# Designing a minibinder against a Rhodospirillales response regulator

The target is a response regulator from Rhodospirillales, possibly a single domain of it.

Target sequence: MAKVLIVDDSRLVRLTIKTILSRAEGMEVVGEAENGREGVDMARELNPDVVTLDIEMPVMNGIECLRRLRILSPAKVIVLSSLTHPASPKAVEARLVGADAVIGKPSGSVSKDVDASGGNLLVETIHRVMGNGPRGEMPA

Starting binder: NYLDRAKDFVELYIEIGEYLRENDDDDDLADIVDELADHAKKLIKLFDEDPDEFEDKFEDFVDLLRRYFR

Backbone model:
Amino acid sequence: MAKVLIVDDSRLVRLTIKTILSRAEGMEVVGEAENGREGVDMARELNPDVVTLDIEMPVMNGIECLRRLRILSPAKVIVLSSLTHPASPKAVEARLVGADAVIGKPSGSVSKDVDASGGNLLVETIHRVMGNGPRGEMPA
Amino acid sequence: NYLDRAKDFVELYIEIGEYLRENDDDDDLADIVDELADHAKKLIKLFDEDPDEFEDKFEDFVDLLRRYFR
Repeated sequence: MAKVLIVDDSRLVRLTIKTILSRAEGMEVVGEAENGREGVDMARELNPDVVTLDIEMPVMNGIECLRRLRILSPAKVIVLSSLTHPASPKAVEARLVGADAVIGKPSGSVSKDVDASGGNLLVETIHRVMGNGPRGEMPA
Repeated sequence: NYLDRAKDFVELYIEIGEYLRENDDDDDLADIVDELADHAKKLIKLFDEDPDEFEDKFEDFVDLLRRYFR
């Protein structure tokens, strides 16, 4: 059972993610944070296995939140981006800082590239990062 | 297959709309989700009747949703 913390300032995005994950097996949303500061605090308090993190949040930007999470929590971090370009500077920076994955927000998670597993890209990504081992290993 | 996954994805917004009407006073968000849910219902009907048209309209639905995910 993977414990998931959602960090995103958009309530619609958080509801979408919660509903997606509620239909998936083996995961549970343990909390929601509206900004990076709250996200860091909740990660310490709730000890999630995975954090989904909006890189474009306005209060504490997502890169700063990611950096703090890497120091303060062993959770795997999946960065969500609304940017149309996968090689955006923020996406590249997120990978360099230590994000375990960078994917599009859920509107891009249904694509023809997802295999016949019947899964959502976010759900597939959570399973993948959970299978890669403890935080602290170099991402592939 | 992709079309089944797309159908499942649009159904999320029907579920979210029902949740908001029962549990929440955020009228602006509820209005947005009601619009999305109405589009989702039309898409689900198309899924059975005209799968090619469903696929085209699903791409429009994704574009609309992207506008709200900012």

All structures and effects on binding here are computed estimates, untested by experiment.

## Round 1

Under Asn1 to Ser and Phe9 to Leu, predicted affinity for the target goes down. Phe9, in the binder's first helix, lies against target Pro106, Ser107 and Val110, whereas the smaller leucine only grazes Ser107. Ser1 brushes target Val114, where asparagine had no steady contact. The binder also loses its Tyr13 hydrogen bond to target Thr16 and its Asp24 salt bridge to target Arg11. The starting design remains the incumbent.

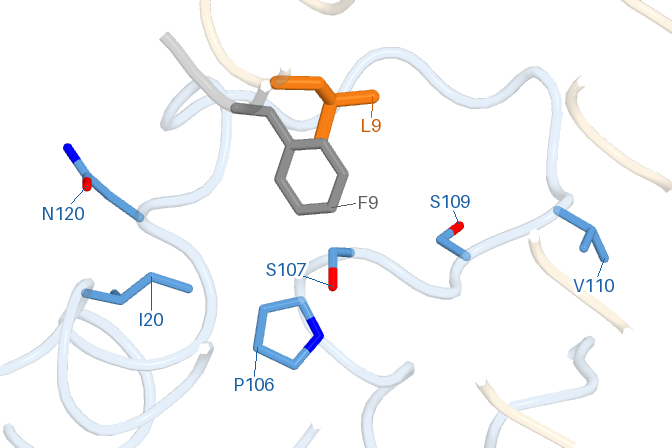
Phe9 to Leu near target Pro106, Ser107 and Val110, with the old side chain gray, the new one orange and target residues blue. Here and below, any dashes link polar atoms that lie close in one sampled model; the discussion ignores those that don't recur across predictions.

## Round 2

Computationally, the binder carrying Arg5 to Gln, Phe9 to Leu and Ala30 to Val binds less favorably than the incumbent. Binder position 5 shifts from target Gly118 to Ala116, and Leu9 keeps only Val110 of the phenylalanine's partners. Position 30 has no steady contact in either form. The bond from binder Tyr13 to target Thr16 disappears again, though no single change can be blamed.

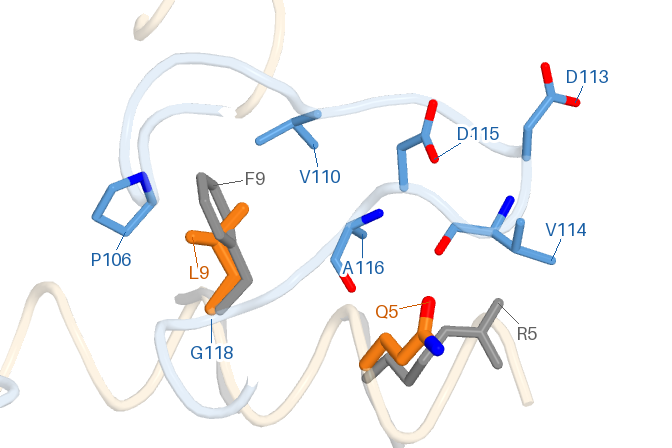
Arg5 to Gln and Phe9 to Leu near target Pro106, Val110, Ala116 and Gly118, with the old binder laid onto the new pose.

## Round 3

Leu29 to Arg, Leu36 to Met and Glu55 to Asp make this binder stick far less tightly in the prediction. The variant cannot be placed reliably, so only the old contacts offer clues. Binder Leu29, in the second helix, rests against target Arg11 and Leu12, where arginine would put like charges together. Binder Leu36 skims target Leu12, and shortening binder Glu55 could strain its salt bridge to target Lys112.

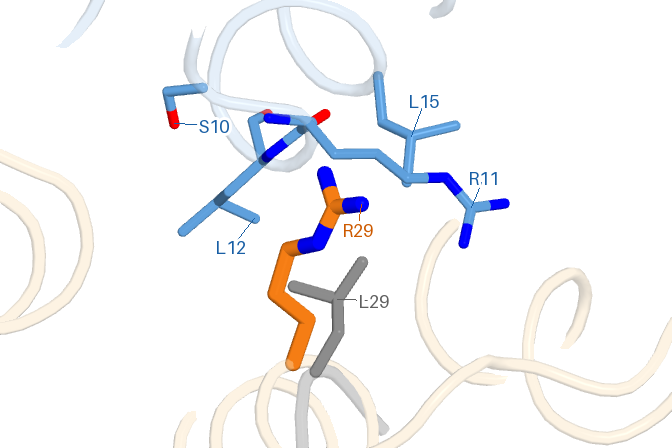
Leu29 to Arg near target Arg11, Leu12 and Leu15, with the variant laid onto the earlier design's pose.

## Round 4

When you put Leu29 to Asp and Tyr68 to Val into the binder, predicted affinity falls sharply. No dependable pose emerges. Aspartate might complement target Arg11, but it is a poor cover for target Leu12. With either charge faring badly, position 29 may need a hydrophobic side chain. Replacing binder Tyr68, which lightly touches target Ser10 and Leu12, could also contribute.

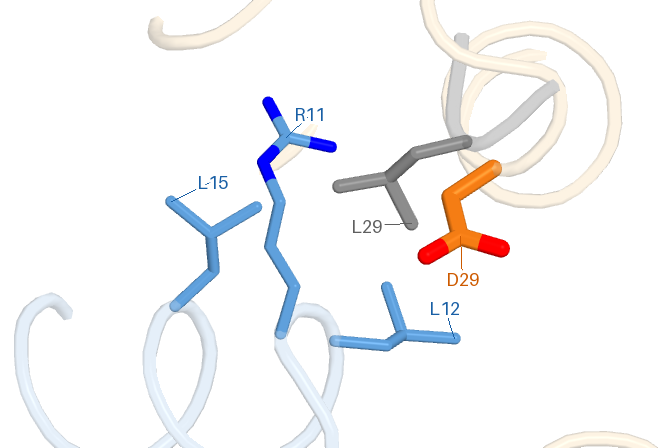
Leu29 to Asp near target Arg11, Leu12 and Leu15.

## Round 5

In the variant with Tyr2 to Gln, Glu11 to Asp and Leu12 to Glu, modeled recognition of the target is much poorer than in the incumbent. Its placement is uncertain. In the incumbent, binder Leu12 nestles against target Thr19, Ile20 and Arg23, and burying a carboxylate beside isoleucine is probably costly. Binder Tyr2 spreads across target Val110, Ser111 and Lys112, a surface glutamine may cover less well. Binder Glu11 only brushes target Arg23.

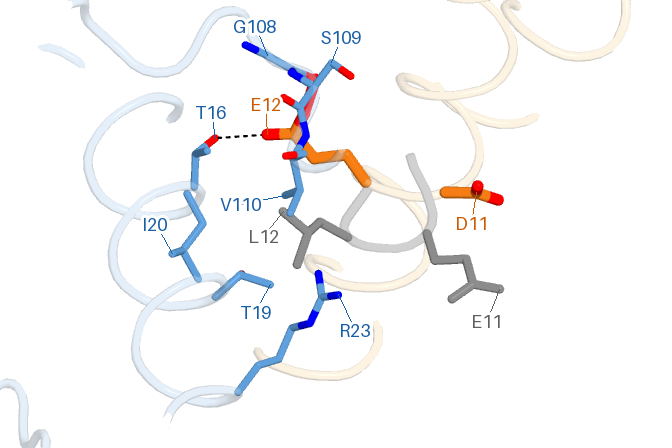
Leu12 to Glu and Glu11 to Asp near target Thr16, Thr19, Ile20 and Arg23.

## Round 6

Under Asp8 to Glu, Leu20 to Phe and Val33 to Leu, computed affinity drops steeply. The original residues make only glancing contacts: Asp8 with target Arg23, Leu20 with target Arg11 and Leu15, and Val33 with target Leu12. Every replacement is larger, so crowding is possible, but without a trustworthy pose the contacts do not explain the loss.

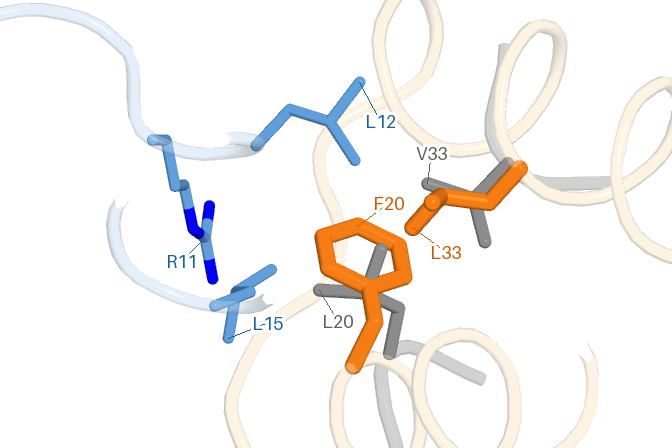
Leu20 to Phe and Val33 to Leu near target Arg11, Leu12 and Leu15.

## Round 7

Computationally, the binder carrying Tyr2 to His, Asp24 to Glu and Tyr68 to Arg binds far less favorably than the incumbent. Again the binding mode is unresolved. Histidine offers a smaller, more polar ring to target Val110, Ser111 and Lys112. Glutamate keeps the charge of the binder's loop residue Asp24 but alters its reach toward target Arg11, while Arg68 would bring a charge near target Leu12. Any of these could matter.

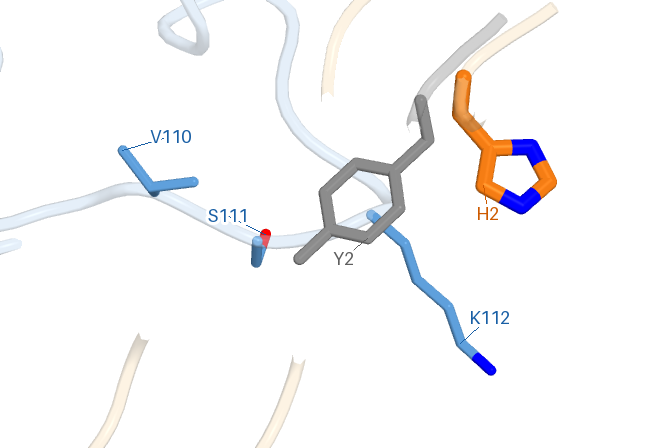
Tyr2 to His near target Val110, Ser111 and Lys112.

## Round 8

Put simply, Phe9 to Leu and Phe69 to Glu make the binder stick more tightly in the prediction. Phe69, at the end of the third helix, lies against target Leu12, Val13, Lys105 and Ser107. Glutamate gives up Leu12, keeps the others, and hydrogen bonds to both the side chain and backbone of Ser107. Its own backbone bonds to target Ser10. This partly polar site seems to suit a hydrogen bond acceptor.

Binder Leu9 holds target Pro106 and Val110. Elsewhere, binder Arg5 reaches target Val110, binder Asp27 pairs with target Arg11, and binder Leu36 settles against target Leu12. Leu9 also appeared in two losing variants, which points toward Glu69, although neither change is tested alone. Both enter the new incumbent.

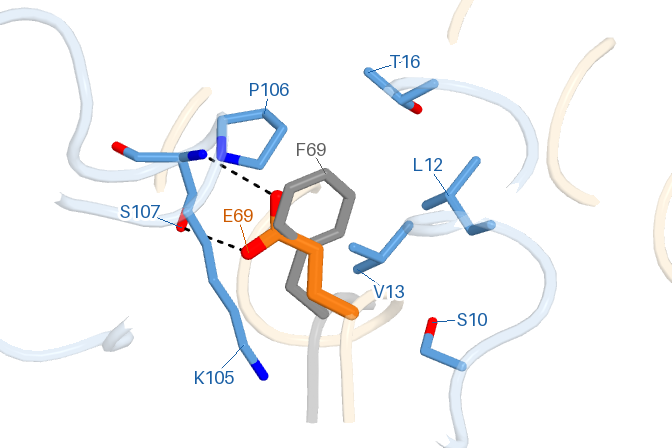
Phe69 to Glu near target Ser10, Val13, Lys105 and Ser107.

## Round 9

When you put Asp8 to Gly into the binder, predicted affinity holds about steady. Asp8 has no steady target contact in the incumbent, and glycine merely grazes target Arg23. This side chain appears to contribute little, and the incumbent stays.

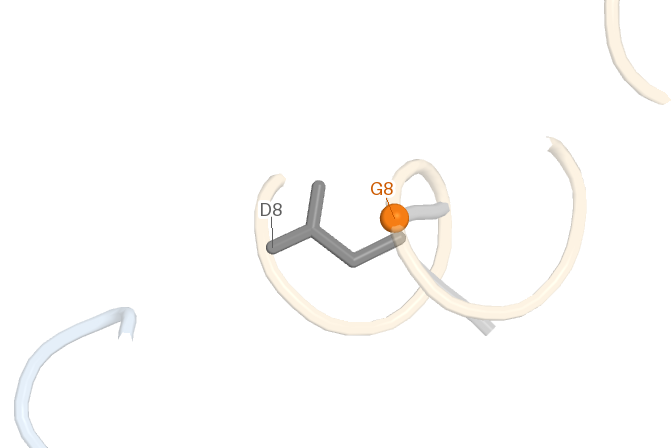
Asp8 to Gly, with no target residue close enough to be drawn.

## Round 10

In the variant with Glu15 to Gln and Tyr68 to Arg, modeled recognition is much poorer than in the incumbent. No reliable complex results. Binder Glu15 contacts target Thr19 and forms a salt bridge with target Arg23, which neutral glutamine cannot do. However, this is also the third severe loss involving binder Tyr68. Despite its light contact with target Ser10 and Leu12, that ring may matter, perhaps by supporting the binder's fold.

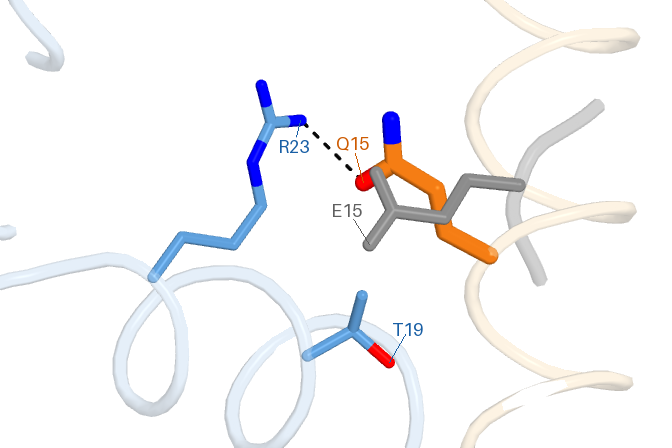
Glu15 to Gln near target Thr19 and Arg23.

## Round 11

Under Tyr2 to Phe, Leu9 to Val and Tyr13 to Val, predicted affinity goes down greatly. Phe2 preserves the tyrosine's contacts with target Val110, Ser111 and Lys112. Val9 retains target Val110 but trades Pro106 for Ser107. Val13 loses both the packing and the hydrogen bond that tyrosine makes with target Thr16, making it a plausible culprit. New contacts from binder Tyr19 to target Lys18, Thr19 and Ser22 do not compensate.

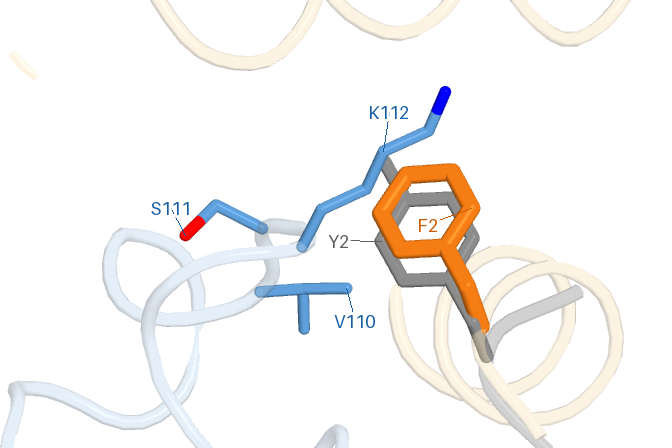
Tyr2 to Phe near target Val110, Ser111 and Lys112.

## Round 12

Computationally, the binder carrying Arg5 to Val binds less favorably than the incumbent. Arginine touches target Val110 and Ala116 and donates hydrogen bonds to the backbone of target Ser111 and Val114. Valine keeps the packing and adds target Ser117, but its side chain cannot hydrogen bond. Binder Tyr13 also loses its packing against target Thr16. A short, branched, nonpolar residue seems a poorer fit beside this target loop.

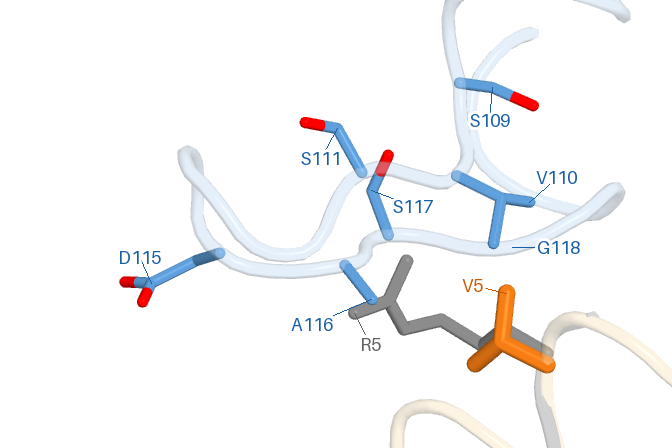
Arg5 to Val near target Val110, Ser111, Ala116 and Ser117.

## Round 13

With Arg5 to Gln and Asp24 to Gly, the binder is expected to stick about as tightly as before. Gln5 retains only target Val110, losing Ala116 and the backbone hydrogen bonds. Those bonds therefore appear dispensable here, and their loss may not fully explain the valine result. Binder Asp24 no longer contacts the target steadily in the incumbent, and neither does glycine. The incumbent stays.

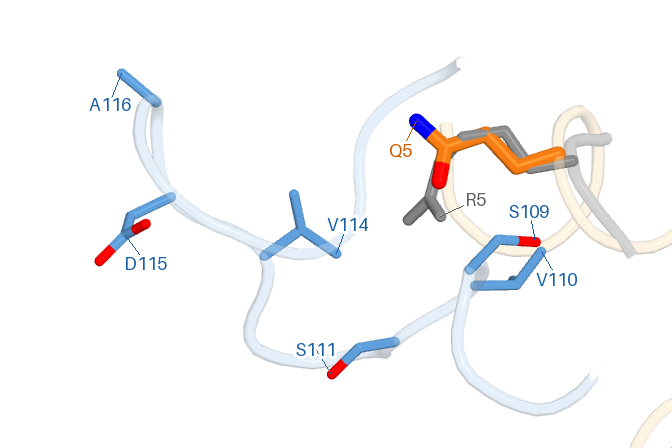
Arg5 to Gln near target Val110, Ser111, Val114 and Ala116.

## Round 14

When you put Tyr13 to Leu and Arg66 to Asn into the binder, computed affinity plummets. The variant has no convincing pose. Leucine, like valine, lacks the ring and hydroxyl that binder Tyr13 presents to target Thr16. Binder Arg66 only skims target Ser82 and Ser107, so suspicion falls on the tyrosine, without proof.

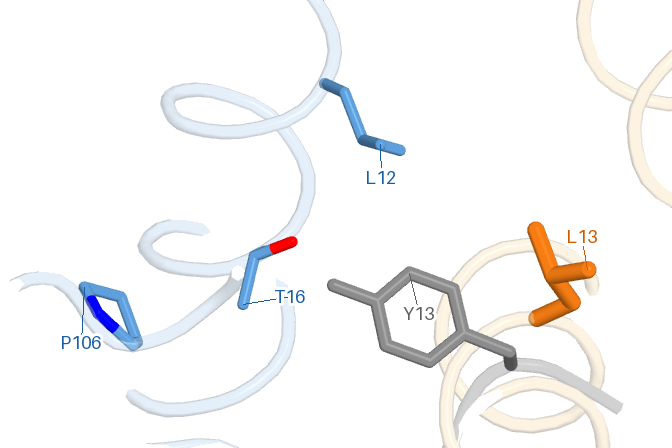
Tyr13 to Leu near target Leu12, Thr16 and Pro106.

## Round 15

In the Ile16 to Val variant, predicted recognition improves over the incumbent. Both side chains, midway along the binder's first helix, meet target Leu15, Thr16 and Thr19. Binder Arg5, Leu12 and Tyr19 gain contacts with target Ser117, Thr16 and Lys18, respectively, while binder Glu69 loses its packing against target Lys105 and Ser107. Removing a methyl group may let the helices settle together more comfortably. Val16 is carried forward.

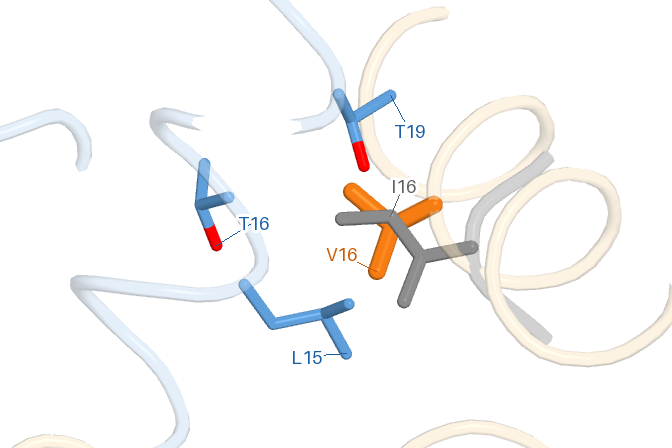
Ile16 to Val near target Leu15, Thr16 and Thr19.

## Round 16

Under Glu15 to Asn, Asp24 to Gly and Asp63 to Lys, predicted affinity goes up. Asn15 still lies against target Arg23 but gives up the salt bridge, so that charge pair appears unnecessary. Binder positions 24 and 63 have no steady target contact before or after. The contacts do not explain the gain, and all three changes are kept.

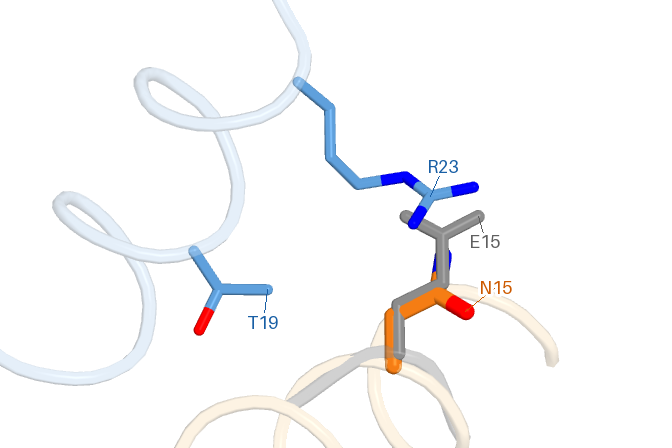
Glu15 to Asn near target Thr19 and Arg23.

## What this target wants from a binder

The best design overall comes from round 16 and carries Leu9, Asn15, Val16, Gly24, Lys63 and Glu69. It is predicted to bind far better than the start, with a confidently modeled interface.

Final binder: NYLDRAKDLVELYINVGEYLRENGDDDDLADIVDELADHAKKLIKLFDEDPDEFEDKFEDFVKLLRRYER

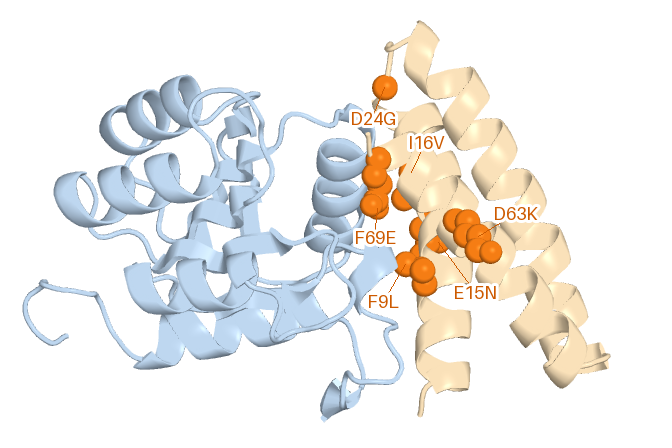
The final complex, with the target pale blue, the binder pale orange and side chains that differ from the start shown as orange spheres.

The predictions favor hydrophobic cover for the target helix spanning Arg11 to Arg23. Binder Leu12 meets target Thr16 and Ile20, while binder Leu29 and Leu36 cover target Leu12. Binder Tyr19 and Leu20 lie against target Leu15, and at position 16 valine suits better than isoleucine. Binder Tyr13 adds a ring and a hydrogen bond at target Thr16.

Around target Val110, the models favor aromatic Tyr2 and Phe58 alongside Leu9, with a long polar residue at binder position 5. Acidic side chains serve at the edges: binder Asp26 and Asp28 pair with target Arg11, Glu55 pairs with target Lys112, and Glu69 joins Arg66 in hydrogen bonding to target Ser107. Binder positions 8 and 24 tolerate glycine, and position 15 needs no charge.

The predictions argue against valine at binder position 5. More tentatively, because these changes came in groups, they discourage charges at positions 12 and 29, added bulk at 20 and 33, and replacing Tyr2, Tyr13 or Tyr68.